Mutating a nanobody against a Lysinibacillus DUF2922 domain-containing protein

The target is a DUF2922 domain-containing protein from Lysinibacillus.

Target sequence: MTQILELQFETTMGKTAIVTIDAPKPAITASDIQQVMQTIITGNVFEVKTGAFVAIKGARIINRQVSTFEFGTV

Starting nanobody, numbered sequentially along the chain: QVQLVQSGGGLVQAGGSLRLSCAASVRLSSINVMGWYRQAPGKQRELVADISSSGNTNYADSGKGRFTISRDNAKNTVYLQMNRLKPEDTAVYYCHALRLAYGVDKAWGQGTQVTVSS

All structures and effects on binding described here are computed by a model rather than measured.

What happens when the starting nanobody takes p.Asp50Gln, p.Tyr102Glu and p.Lys106Arg together?

The combination is expected to enhance affinity and becomes the template, the design on which further mutations are made. The starting nanobody has no reliable placement on the target. Now Gln50 in CDR2 hydrogen-bonds to target Thr42 and rests against Gly43. In CDR3, Arg106 forms a salt bridge with target Asp32, hydrogen-bonds to Gln35 and touches Val36, while Glu102 makes no lasting contact. No single mutation can take the credit.

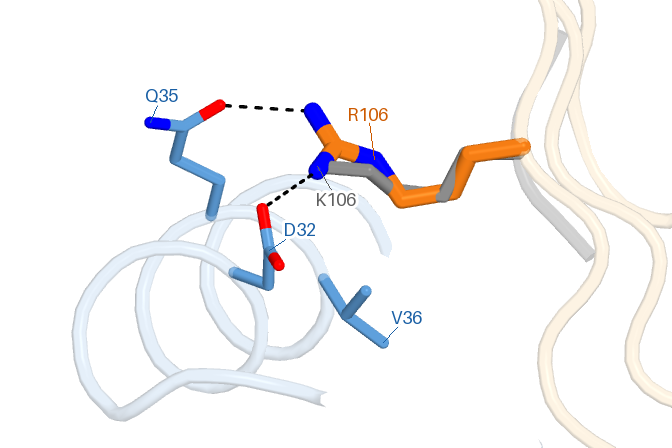
The p.Lys106Arg site, with the old side chain gray, the new one orange, and target Asp32, Gln35 and Val36 blue. Only one of the repeated predictions is pictured each time, with dashes for its possible hydrogen bonds; some don't hold up in repeat predictions, and the text doesn't count them.

How does this template respond to p.Gly103Thr?

Predicted affinity is lower, so the mutation is not kept. Gly103 in CDR3 only grazes the target from Ile21 to Pro24, and with threonine the model cannot settle on a binding position. A branched side chain may restrict the loop in this template, though the contacts give no clear cause.

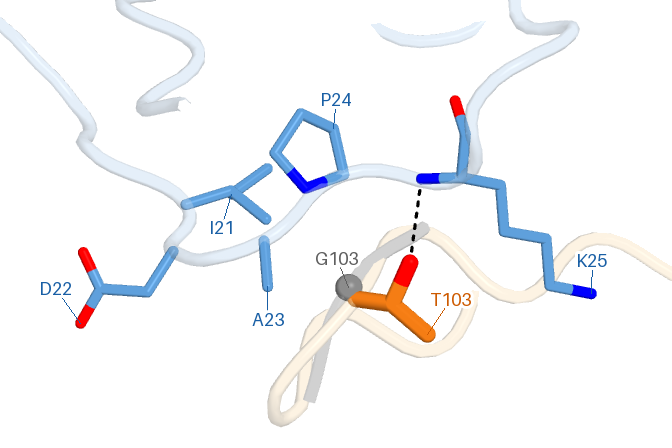
The p.Gly103Thr site beside target Ile21 through Lys25.

What does an aromatic ring bring, through p.Arg106Tyr?

Predicted binding is about the same, and the template keeps arginine. Tyrosine gives up the salt bridge to target Asp32 but lies against Gln35, Val36 and Thr39, hydrogen-bonding to the last. Binder Leu98 and Val104 also gain contacts with target Ile40 and Val36, respectively. The even trade suggests that packing can stand in for the charge pair.

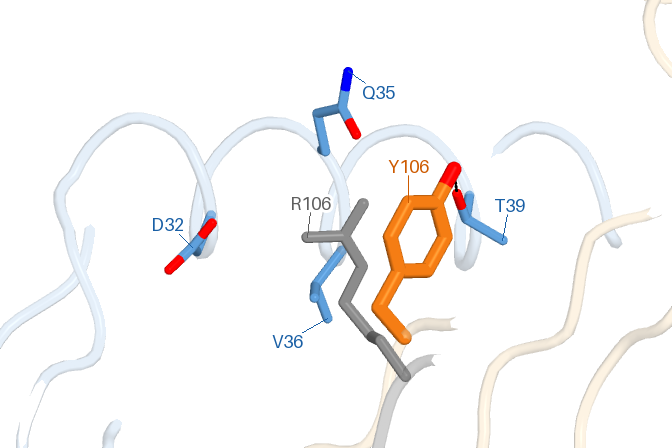
The p.Arg106Tyr site with target Asp32, Gln35, Val36 and Thr39.

What follows from p.Leu100Lys in CDR3?

This step is predicted to diminish binding sharply and is discarded. Leu100 sits against target Ile40 and Phe46, whereas the lysine variant has no dependable placement. Putting a charged amine among these nonpolar side chains probably strips it of water with little in return.

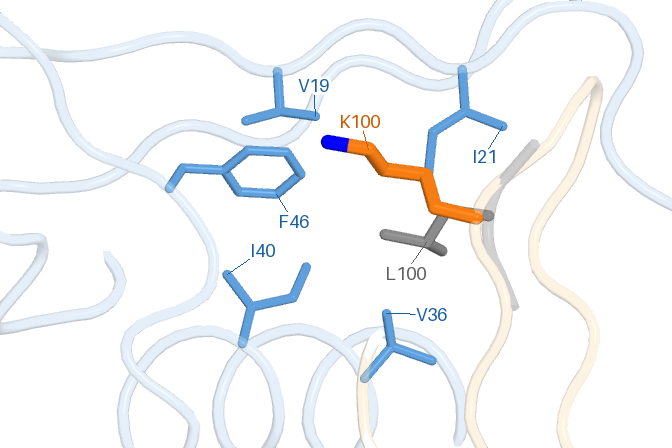
The p.Leu100Lys variant overlaid on the template's pose, near target Val19, Ile21, Val36, Ile40 and Phe46.

How do p.Val33Ile, p.Leu98Ser and p.Gly103Leu fare as a set?

They are strongly disfavored by the calculation, and the template stands. Beforehand, binder Val33 touches target Thr39, binder Leu98 covers target Val36 and Thr39, and binder Gly103 skims the surface. Afterward, no convincing complex emerges. A small, polar serine could leave the target helix poorly covered, but either of the enlarged side chains could also be responsible.

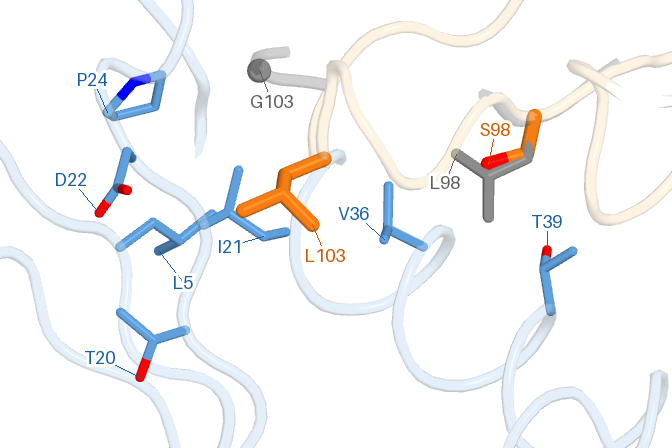
The p.Gly103Leu and p.Leu98Ser sites overlaid on the template's pose, with target residues including Ile21, Asp22, Val36 and Thr39.

Does p.Val104Thr, a swap between similar shapes, make a difference?

It is expected to reduce affinity, so valine stays. Val104 nestles against target Ile21 and Ile28, and with threonine the binding position becomes uncertain. The swap replaces a methyl group with a hydroxyl, which suggests that this patch prefers a nonpolar partner.

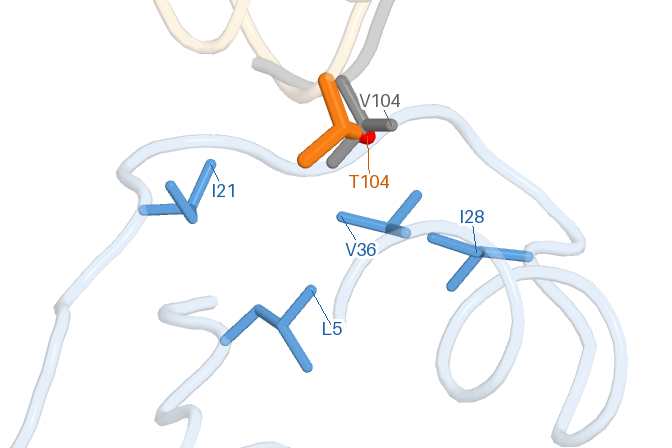
The p.Val104Thr site among target Leu5, Ile21, Ile28 and Val36.

What comes of combining p.Ser52Lys, p.Gly103Asp and p.Arg106Asn?

The variant is expected to be a much weaker binder and is set aside. In the template, Ser52 and Gly103 hardly meet the target, while Arg106 engages target Asp32, Gln35 and Val36. The variant cannot be placed reliably. Asparagine may be too short to replace arginine, but its effect cannot be separated from that of the two new charges.

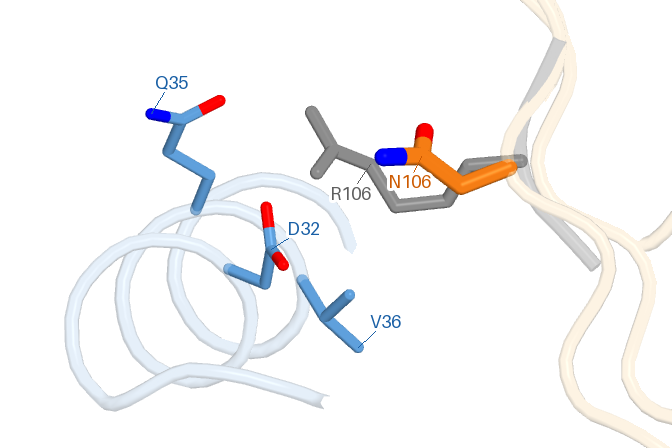
The p.Arg106Asn site overlaid on the template's pose, with target Asp32, Gln35 and Val36.

What about a larger hydrophobic side chain, with p.Leu98Phe?

Predicted affinity is far lower, and leucine is retained. Leu98 fits against Val36 and Thr39 on the target helix, while phenylalanine leaves the complex ill defined. Hydrophobicity alone seems insufficient here: a broad, rigid ring probably does not fit where the branched leucine does.

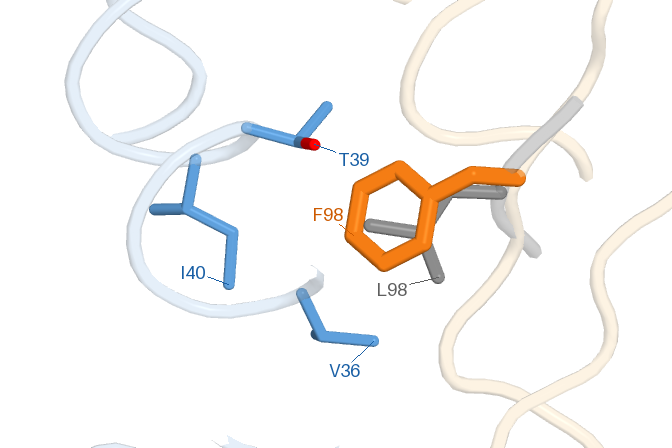
The p.Leu98Phe site facing target Val36, Thr39 and Ile40.

How does p.Arg106Met play out?

It is predicted to boost binding and joins the template. Methionine loses arginine's salt bridge and hydrogen bond, yet lies along the same target residues, Asp32, Gln35 and Val36. Elsewhere, binder Val33 and Leu47 gain contacts with target Val45 and Thr42, respectively, and binder Gln50 hydrogen-bonds to the backbone of target Gly43. A flexible, uncharged chain may let the whole nanobody seat more closely.

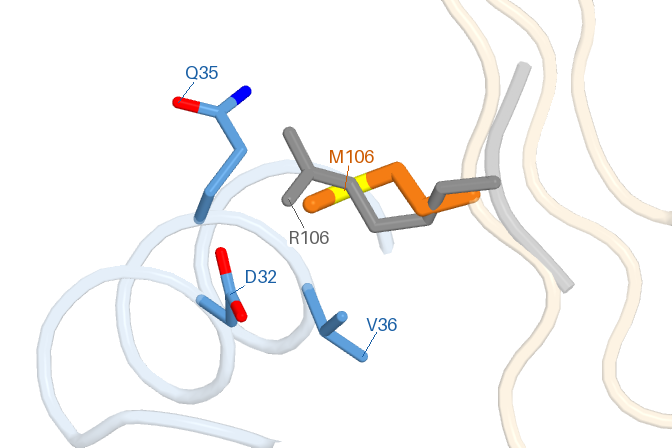
The p.Arg106Met site alongside target Asp32, Gln35 and Val36.

What is the effect of p.Ser52Arg in CDR2?

The calculation disfavors it, and serine remains. Ser52 only brushes target Gly43, whereas arginine reaches target Asn44 and hydrogen-bonds to its backbone. These added contacts do not explain the result, though immobilizing a long, charged side chain may cost more than they return.

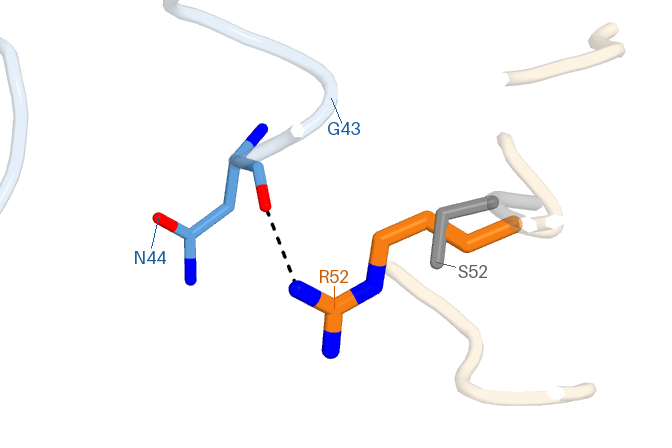
The p.Ser52Arg site near target Gly43 and Asn44.

Where do p.Gln50Asn, p.Val104Trp and p.Met106Lys lead?

Together they are expected to reduce affinity greatly, and none is kept. The shorter Asn50 loses the hydrogen bonds to target Thr42 and Gly43. Trp104 spreads over target Leu5, Ile28, Asp32, Ile33 and Val36 and makes a backbone hydrogen bond to Lys25, but leaves Ile21. Lys106 pairs with target Asp32, and binder His96 loses touch with target Thr39. The new contacts apparently fail to offset those lost, with no one mutation isolated as the cause.

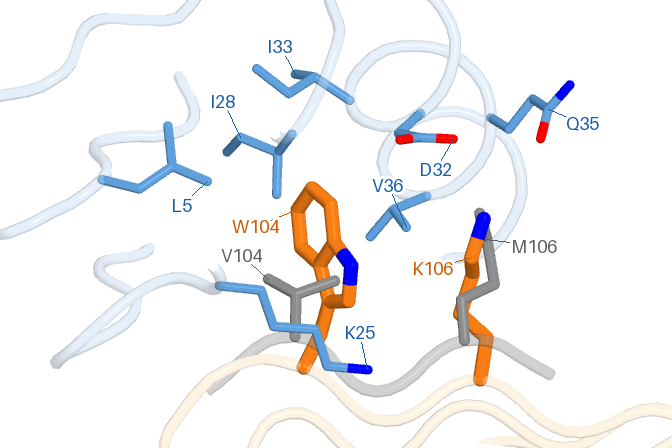
The p.Val104Trp and p.Met106Lys sites with target Leu5, Lys25, Ile28, Asp32, Ile33, Gln35 and Val36.

What does p.Gly103Asp do on its own?

It is predicted to diminish binding, leaving the template unchanged. Glycine lightly touches target Ile21 through Ala23, while aspartate meets Pro24 and Lys25 and hydrogen-bonds to the latter's backbone. Binder Val104 also gains target Val36. The contacts alone do not account for the decline; partly burying a carboxylate is one possible cost.

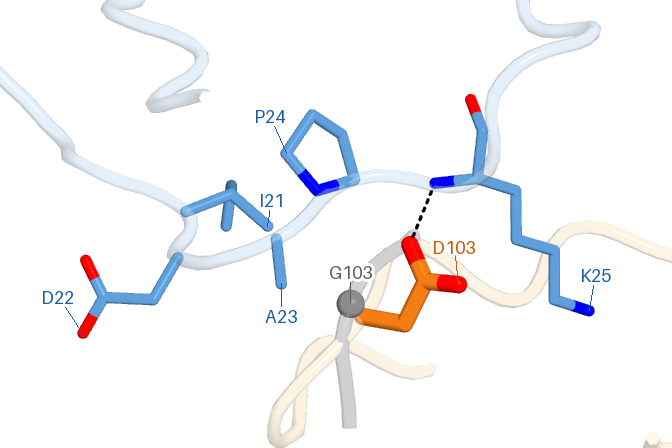
The p.Gly103Asp site beside target Ile21 through Lys25.

What if CDR3 receives p.Leu98Thr, p.Gly103Pro and p.Asp105Asn at once?

Predicted affinity is much lower, and the set is dropped. The template's Leu98 contacts target Val36, Thr39 and Ile40, while its Gly103 scarcely meets the target and its Asp105 has no stable partner there. The variant finds no trustworthy binding position. Losing leucine is a plausible cause, consistent with the other replacements at 98, but proline could also distort the loop.

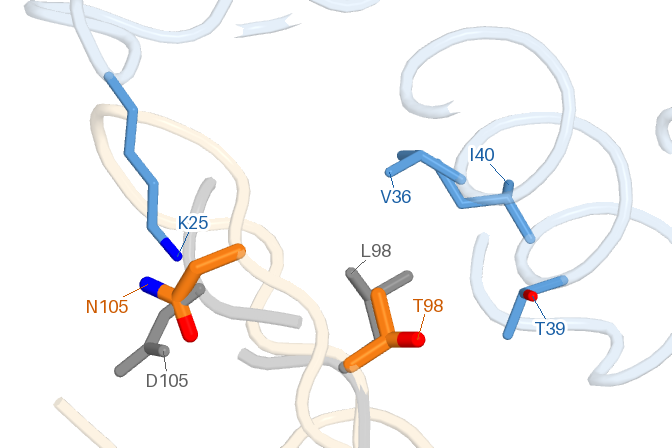
The p.Leu98Thr and p.Asp105Asn sites overlaid on the template's pose, with target Lys25, Val36, Thr39 and Ile40.

How does the design fare with p.Asn56Tyr in CDR2?

It is expected to be a stronger binder and becomes the template. Asn56 just reaches target Asn44, whereas tyrosine rests on both Gly43 and Asn44. The broad ring probably covers the end of the target helix well enough to outweigh a lost contact between binder Val33 and target Val45.

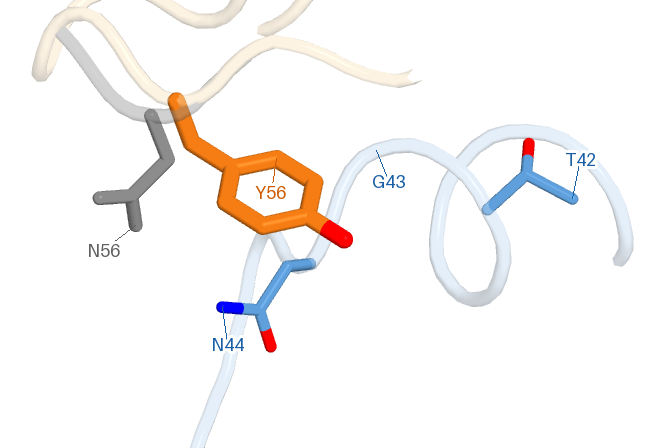
The p.Asn56Tyr site with target Thr42, Gly43 and Asn44.

What does one extra methylene do in p.Asn58Gln?

This step is expected to reduce affinity, so asparagine stays. Asn58 hydrogen-bonds to the backbone of target Thr42, while glutamine merely leans on that residue. Binder Gln50 also loses its hydrogen bond to Thr42, and binder Val33 its contact with target Gly43. This polar network seems to depend on exact side-chain length.

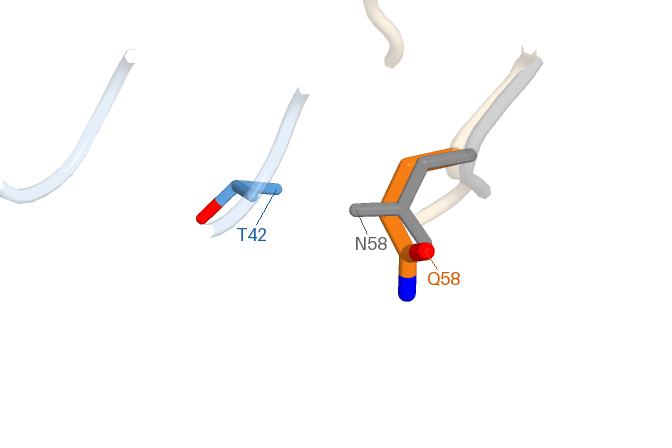
The p.Asn58Gln site next to target Thr42.

How does leucine compare with tyrosine in p.Tyr56Leu?

Leucine is disfavored by the calculation, and the template keeps tyrosine. Where the ring lies across target Gly43 and Asn44, leucine makes only glancing contact with Asn44, much as asparagine does. The reach and flat face of the ring probably matter more than nonpolar character alone.

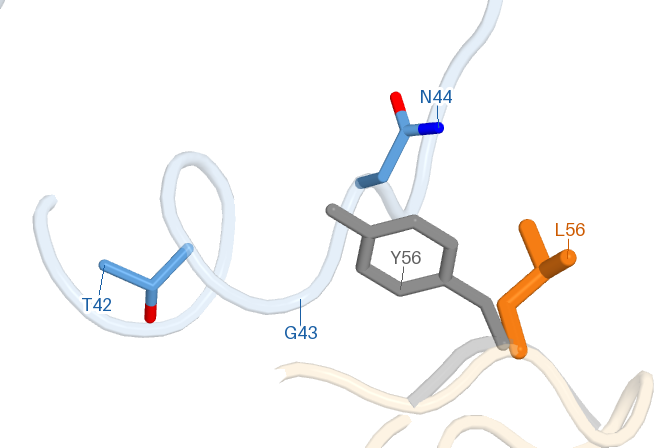
The p.Tyr56Leu site with target Thr42, Gly43 and Asn44.

What does p.Gly103Thr do in the template carrying Tyr56 and Met106?

Here it is predicted to boost binding and is kept. In place of glycine's faint contacts, threonine sits against target Asp22 and hydrogen-bonds to its backbone. Binder Leu98 gains target Ile40, binder Leu100 gains target Ile21, and binder Val104 trades target Ile28 for Pro24. The same mutation is disfavored in the template with Asn56 and Arg106, so one or both of the intervening changes may position the loop to accept it.

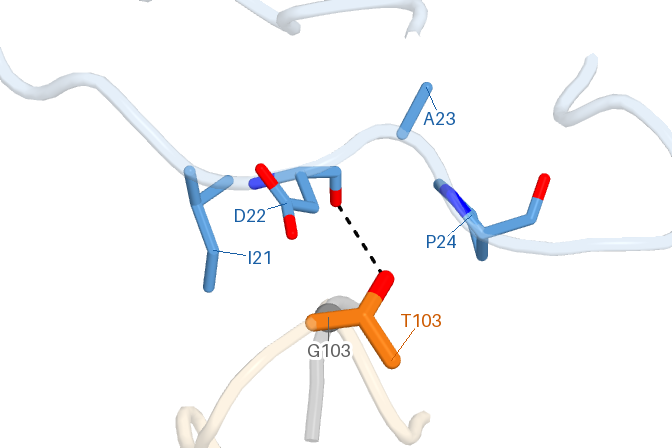
The p.Gly103Thr site beside target Ile21, Asp22, Ala23 and Pro24.

Which design comes out best overall?

It is the nanobody carrying p.Asp50Gln, p.Asn56Tyr, p.Tyr102Glu, p.Gly103Thr and p.Lys106Met relative to the start. Its predicted affinity is far higher than the starting design's, and its interface is modelled with confidence.

Final sequence: QVQLVQSGGGLVQAGGSLRLSCAASVRLSSINVMGWYRQAPGKQRELVAQISSSGYTNYADSGKGRFTISRDNAKNTVYLQMNRLKPEDTAVYYCHALRLAETVDMAWGQGTQVTVSS

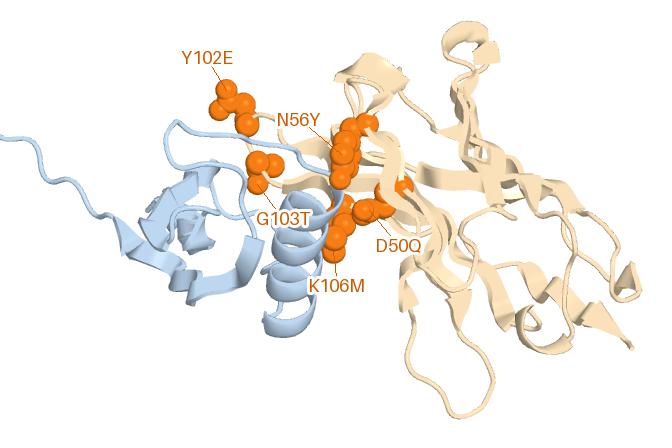
The whole final complex, with the target pale blue, the binder pale orange and the side chains that differ from the start as orange spheres.

What does this target want from a binder?

The predictions favor an aliphatic core in CDR3: Leu98 on target Val36, Thr39 and Ile40, Leu100 on target Ile21, Ile40 and Phe46, and Val104 on target Ile21, Pro24 and Val36. At binder position 106 they prefer methionine to arginine, so a salt bridge to target Asp32 appears dispensable. Binder Thr103 adds a hydrogen bond to the target backbone, but its benefit depends on the surrounding design.

In CDR2, they favor Gln50 and Asn58 for hydrogen bonds around target Thr42 and Gly43, with the ring of Tyr56 over target Gly43 and Asn44. Binder Tyr37, His96 and Trp108 meet target Gln35, and binder Asn32 and Val33 add packing from CDR1, though none of these is tested alone.

The calculations argue against lysine at binder position 100, phenylalanine at 98, threonine at 104, aspartate at 103, arginine at 52, leucine at 56 and glutamine at 58. Small polar residues at 98 are also suspect, although they appear only in combinations. Overall, the predictions reward side chains that match the local shape and polarity, and extra contacts alone do not ensure a gain.